# A nanobody against a bacterial nuclear transport factor 2 family protein

How does a binder cover a greasy patch when charged residues surround it? That was the problem posed by this site on a bacterial nuclear transport factor 2 family protein. A helix mixed acidic and hydrophobic side chains, and a nearby strand offered exposed backbone and an arginine.

The target sequence: MTQAEGTQPLDELIEAVHWYFDALYEGDAELFAKVMHPRVRLFSATDEPMVELDLPTYMDIVRNRPSPASRNDPRHDRVLSIEVATPTTAHVRVQDAVLPKMFTDDLTFLRVDGQWKIVSKVWHYVLAEPGAPKV

The starting nanobody: EVQLQASGGGLVQAGGSLRLSCAASRSLLRFFSMGWYRQAPGKQRELVASIINGDFELYPDSVKGRFAISRDNAENTVYLQMNSLKPEDTAVYYCNTYTRGGQRFWGQGTQVTVSS

Here is the predicted structure of the unmutated complex.
Amino acid sequence: MTQAEGTQPLDELIEAVHWYFDALYEGDAELFAKVMHPRVRLFSATDEPMVELDLPTYMDIVRNRPSPASRNDPRHDRVLSIEVATPTTAHVRVQDAVLPKMFTDDLTFLRVDGQWKIVSKVWHYVLAEPGAPKV
Amino acid sequence: EVQLQASGGGLVQAGGSLRLSCAASRSLLRFFSMGWYRQAPGKQRELVASIINGDFELYPDSVKGRFAISRDNAENTVYLQMNSLKPEDTAVYYCNTYTRGGQRFWGQGTQVTVSS
Repeated sequence: MTQAEGTQPLDELIEAVHWYFDALYEGDAELFAKVMHPRVRLFSATDEPMVELDLPTYMDIVRNRPSPASRNDPRHDRVLSIEVATPTTAHVRVQDAVLPKMFTDDLTFLRVDGQWKIVSKVWHYVLAEPGAPKV
Repeated sequence: EVQLQASGGGLVQAGGSLRLSCAASRSLLRFFSMGWYRQAPGKQRELVASIINGDFELYPDSVKGRFAISRDNAENTVYLQMNSLKPEDTAVYYCNTYTRGGQRFWGQGTQVTVSS
């Protein structure tokens, strides 16, 4: 696997987005820890009061819920936007699902030590169908 | 393994158009991203177009509005339509895929030369 010569920062960002989708679908907390910065903060105002999580808390949530893969859920992954404004910053908006929740995630990346890491995840979810089971 | 065959390069006058094709030996559904890159003499290879996760198109500012990537899943082929070509678009163009299994594959290059 060629590192610096054959892979560009944008390619590495695309790979990080792939890892993010796989981590969510598989419920792989360790893979999330690979793509998320240790100081990441996660926020949502879909519910009241506003949700705020750090990485350890998020990893526990992921470990303690049935993954989409374990339920054979269809994948709902989509990239809505990728913006790379500077050598060290990027914004990626995606859609994904842990049914019945359908998420739109705003991901802010920093490039640290040659790797893209998510430092902020801000999301909103909708329910896939009326009367969906409680989380 | 994935094999990629790029074609469609050639000589064209400034302001002209070319369409590149990249035939894949596997279903395009196996790829997380498919893209076109170029490398001019003495320069680093750079991305010029990508389709990510089947439908999101990404372009650098240098070609945005002039280049368009597309795909034909039935023919396992990815295309690059290049319009309003400029001499600075002269380069060897490569197609590339990144599989859902995390592997990256490159095709051989096709030369595009844009004359004044």

Numbering runs sequentially along each chain, without an antibody scheme. Every structure and outcome here is a computer prediction, with nothing measured.

At the start, the nanobody's CDR3 faced the target helix around D11, E15 and H18, while CDR2 lay along target residues D77 to I82. Each step changed the nanobody and was compared with the working design, the best one so far.

## T to N at position 99, R to K at position 104

The predicted effect of these CDR3 changes was negative. R104 had formed salt bridges with the target's D11 and E15, whereas lysine held neither, perhaps lacking arginine's reach and broad charged end. Position 99 only grazed target H18 either way.

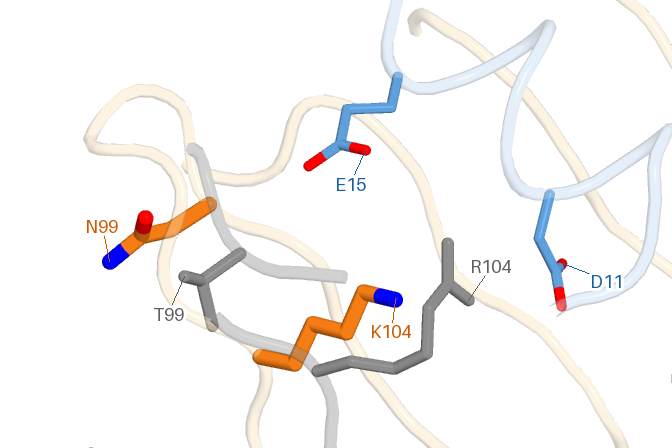
Changes at 99 and 104 near target D11 and E15, with old side chains gray, new ones orange and target residues blue. Throughout, dashed lines are the polar contacts of just the one model drawn; the discussion ignores those that don't recur across predictions.

## D to E at position 55, L to G at position 58

This CDR2 pair was predicted to be severely damaging, leaving no reliable binding arrangement. D55 had paired with target R78, and L58 had covered target L10 and I82. Glutamate kept the charge, so losing the leucine seemed the likelier cause.

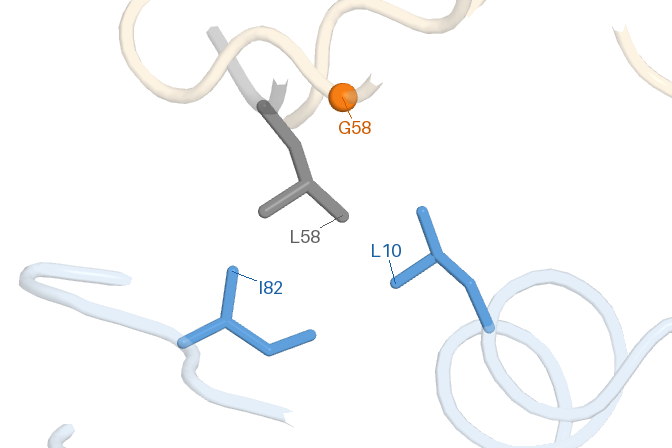
L to G at position 58, beside target L10 and I82.

## S to I at position 50, F to L at position 56

Together, these CDR2 changes had a negative predicted effect. Isoleucine rested against target I14, which serine had only brushed. But F56 had spanned the target strand from V79 to I82, and the smaller leucine reached only V79. The nanobody's F32 also lost target I14 and V17.

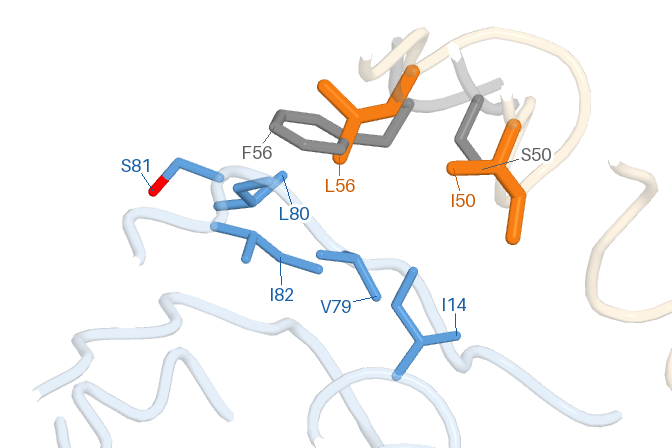
Changes at 50 and 56, with target I14 and V79 to I82.

## D to Y at position 55, R to K at position 104

The predicted effect was strongly negative. Neither new side chain kept a steady partner, so the salt bridges from these positions to target R78, D11 and E15 disappeared. Charge pairing probably helped anchor both CDR2 and CDR3.

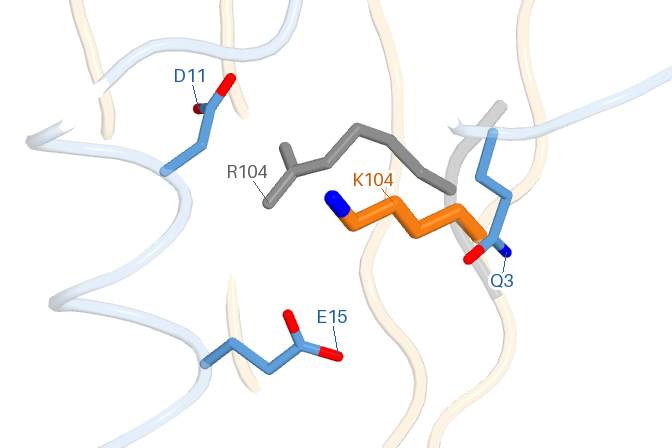
R to K at position 104, near target Q3, D11 and E15.

## Y to N at position 98, G to Y at position 102

These CDR3 changes were predicted to be very damaging. Asparagine gave up Y98's contacts with target E15 and H18, and the new Y102 took them over. That apparently did not compensate: the nanobody also lost R100's backbone hydrogen bond to H18 and R104's bridge to E15.

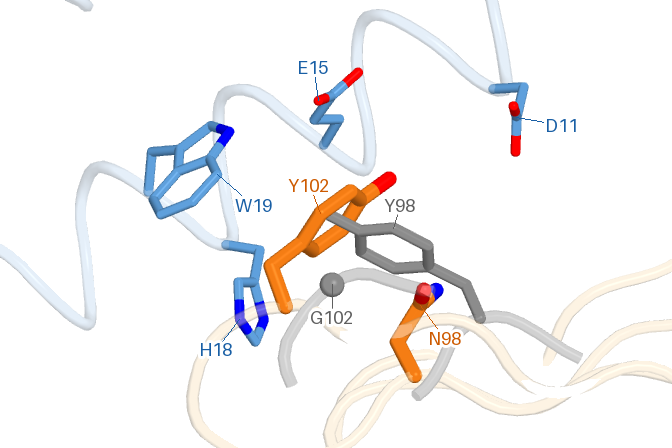
Changes at 98 and 102, with target D11, E15, H18 and W19.

## S to Y at position 33, R to G at position 104

Here the predicted effect was heavily negative, and no trustworthy complex emerged. Glycine removed the arginine serving target D11 and E15. Tyrosine may also have crowded the spot where CDR1's small S33 had skimmed target I14.

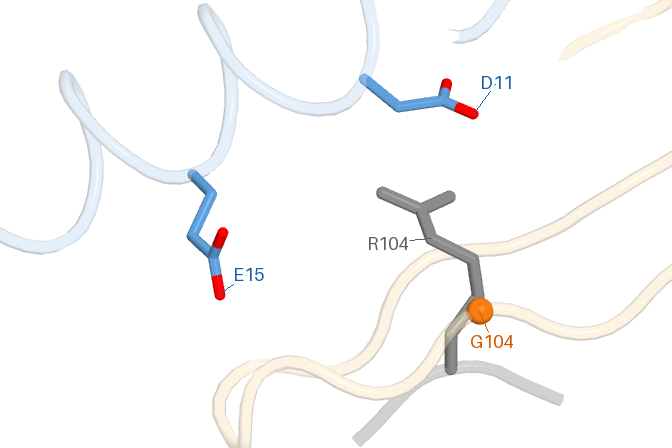
R to G at position 104, opposite target D11 and E15.

## Y to R at position 98, R to S at position 100

This combination was predicted to be tolerated, with no clear gain. R98 formed a salt bridge with target D11 and still touched E15, though R104 lost its E15 bridge. S100 kept the hydrogen bond to target H18, which used the nanobody's backbone. The starting sequence remained the working design.

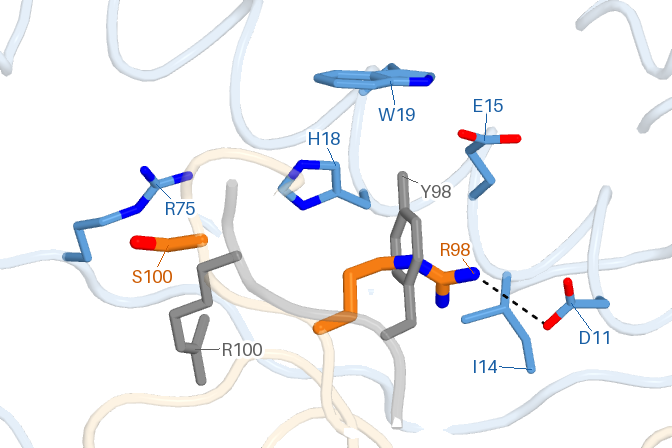
Changes at 98 and 100, with target D11, I14, E15, H18 and R75.

## S to M at position 50, I to G at position 52

A large negative effect was predicted for this CDR2 pair, and the nanobody's placement became uncertain. Glycine removed I52's hydrophobic contact with target I14. Methionine, replacing a serine at the edge of that contact, may have been a poor substitute.

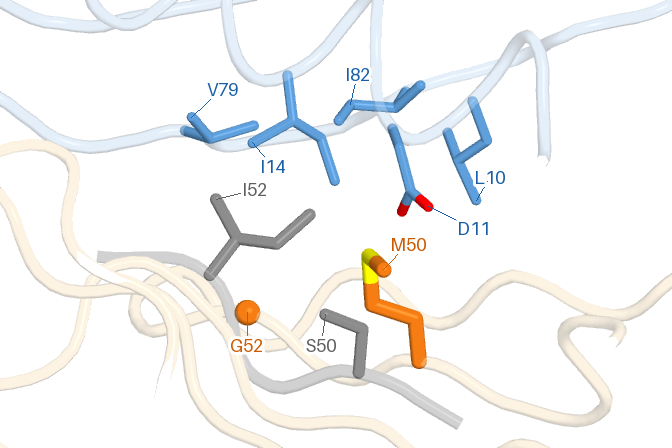
Changes at 50 and 52, with target L10, D11, I14, V79 and I82.

## Y to R at position 98, G to D at position 101

These changes were predicted to be advantageous, and both entered the working design. R98 kept tyrosine's contacts with target E15 and H18 and added salt bridges to D11 and E15, while R104 released E15. Position 101 had no steady partner before or after. Arginine suited this acidic patch, but its earlier pairing had brought no gain, so it could not take sole credit.

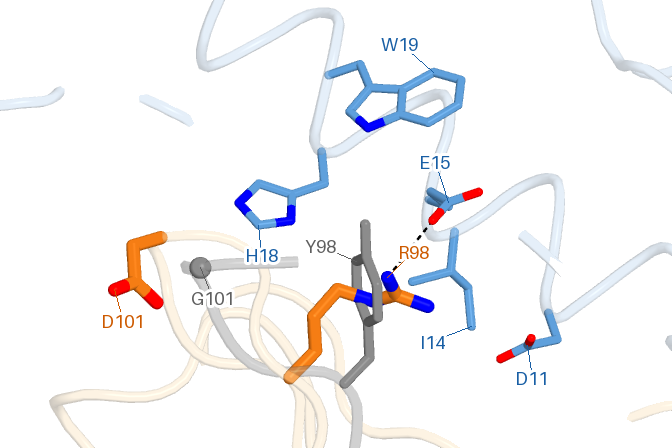
Changes at 98 and 101, with target D11, I14, E15, H18 and W19.

## F to D at position 56, Y to F at position 59

The predicted effect was sharply negative, with no dependable fit. Aspartate replaced the ring covering target V79 to I82, and a small charged group probably suited that largely hydrophobic strip badly. Y59 had only a marginal contact with target L10.

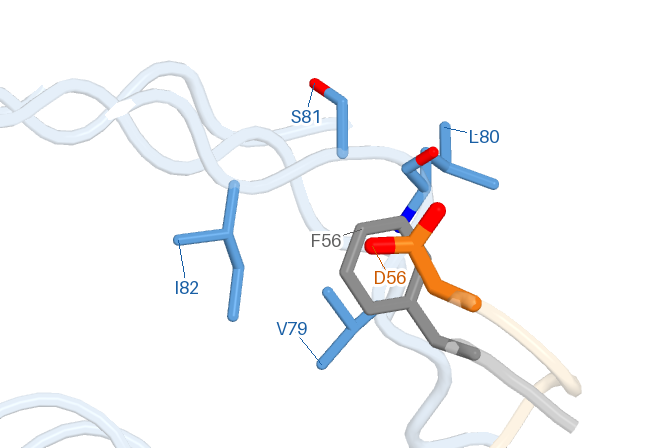
F to D at position 56, against target V79 to I82.

## D to N at position 55, F to W at position 56

This pair was predicted to be highly damaging. Neutral asparagine traded the salt bridge with target R78 for a hydrogen bond to the backbone of target V79. Tryptophan touched the same strand residues as phenylalanine, so the contacts did not show whether its bulk added to the harm.

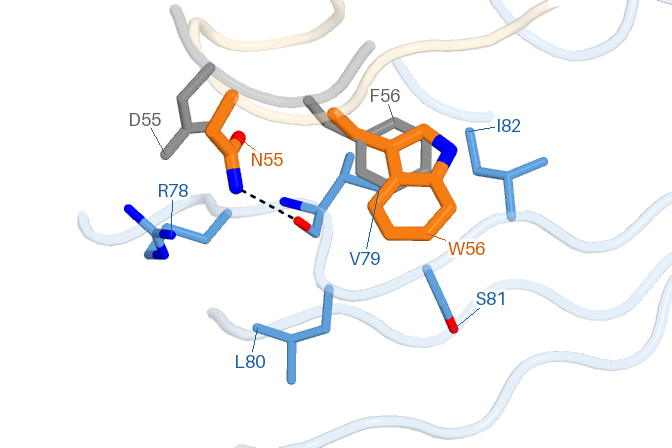
Changes at 55 and 56, along target R78 to I82.

## N to K at position 53, D to N at position 55

For these CDR2 changes, the predicted effect was negative. N53 had hydrogen-bonded to the backbone of target D77; lysine instead leaned against D77 and made a backbone hydrogen bond with target V79. N55 found no steady partner, again leaving target R78 without its bridge.

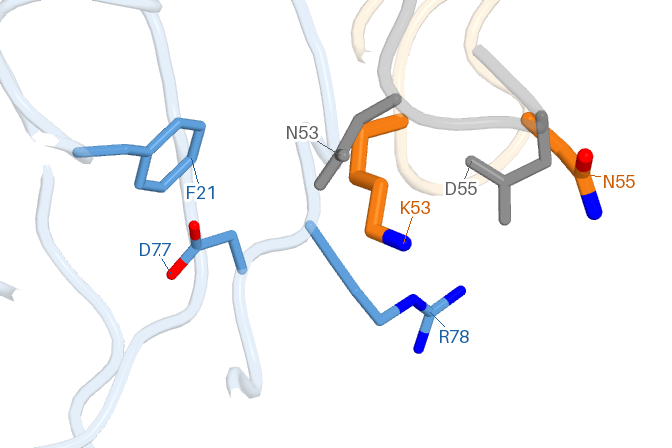
Changes at 53 and 55, near target F21, D77 and R78.

## F to L at position 56, Y to P at position 59

Severe damage was predicted, and the complex could not be modelled convincingly. Leucine had covered less of the target strand before. Proline, replacing a tyrosine that just reached target L10, may also have distorted the nanobody's backbone.

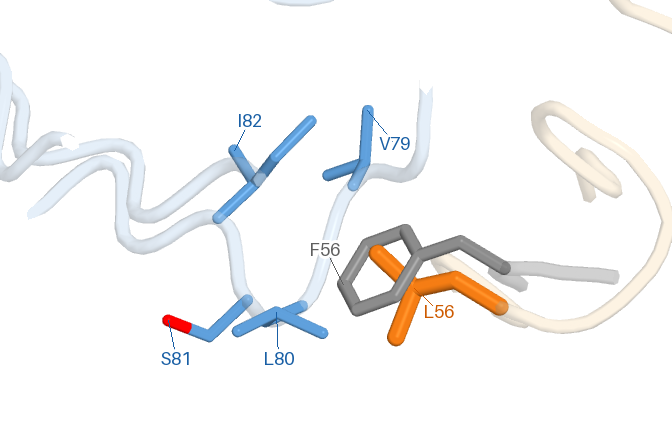
F to L at position 56, beside target V79 to I82.

## N to L at position 53, D to E at position 55

The predicted effect was positive, and the working design took both changes. Leucine exchanged the hydrogen bond to target D77 for close contact with D77 and F21, plausibly extending the hydrophobic cover. Glutamate preserved the R78 salt bridge, and nanobody framework residues E46 and L47 picked up target T7. Neither change was tested alone.

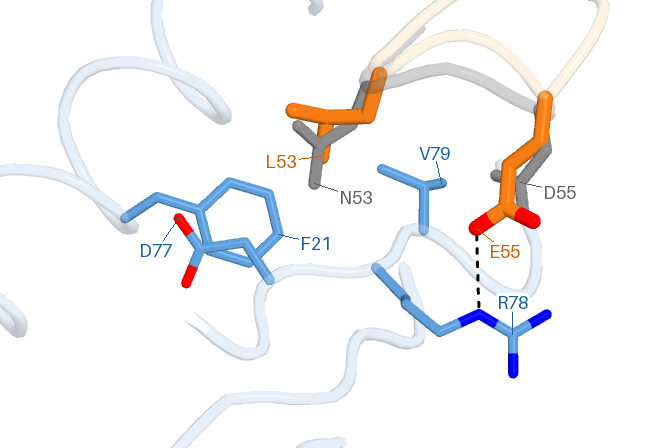
Changes at 53 and 55, with target F21, D77, R78 and V79.

## R to D at position 30, S to D at position 33

These CDR1 changes were predicted to be tolerated, without a real advantage, and were not kept. Position 30 had no steady contact in either form. D33 sat more closely against target I14 than serine had. The nanobody framework lost target T7 but gained a hydrogen bond to Q8.

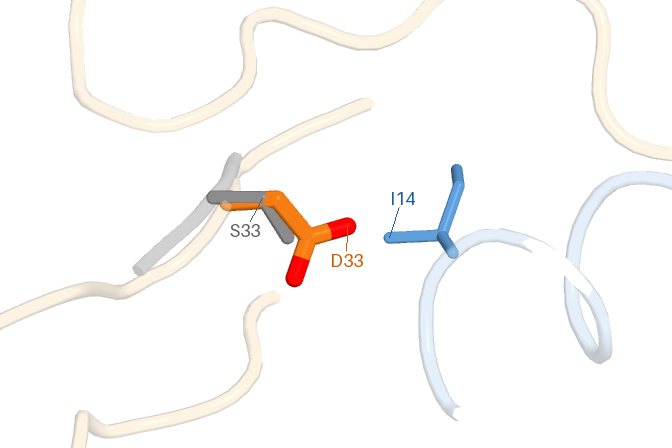
S to D at position 33, next to target I14.

## What this target asked of a binder

The best design carried L53, E55, R98 and D101, and its predicted binding was far better than the starting nanobody's, with a confidently modelled interface.

The final sequence: EVQLQASGGGLVQAGGSLRLSCAASRSLLRFFSMGWYRQAPGKQRELVASIILGEFELYPDSVKGRFAISRDNAENTVYLQMNSLKPEDTAVYYCNTRTRDGQRFWGQGTQVTVSS

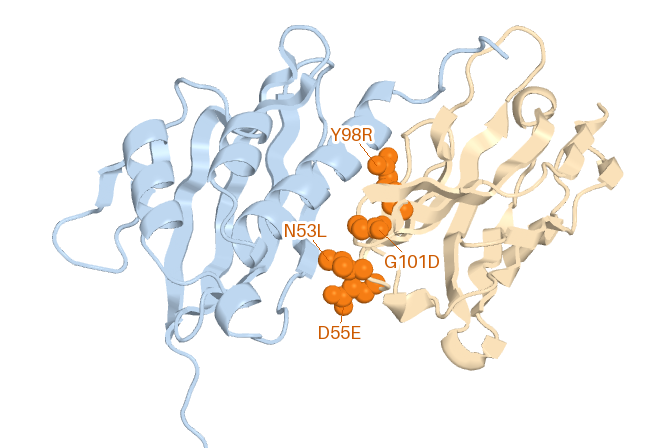
The final complex, with the target pale blue, the nanobody pale orange and changed side chains as orange spheres.

The predictions favored a hydrophobic centre. The nanobody's F32 and L53 met target F21, I52 and L58 covered target I14, and F56 lay across the target strand. Around that centre they favored complementary charge: arginines at 98 and 104 facing the acidic helix, and an acid at 55 facing target R78. Framework Y37 hydrogen-bonded to target D11, while position 100 held target H18 through its backbone.

Although changes always came in pairs, the predictions argued against replacing F56 or R104, removing the charge at 55, or cutting 52 or 58 down to glycine. Every step that included one of these was predicted to be damaging.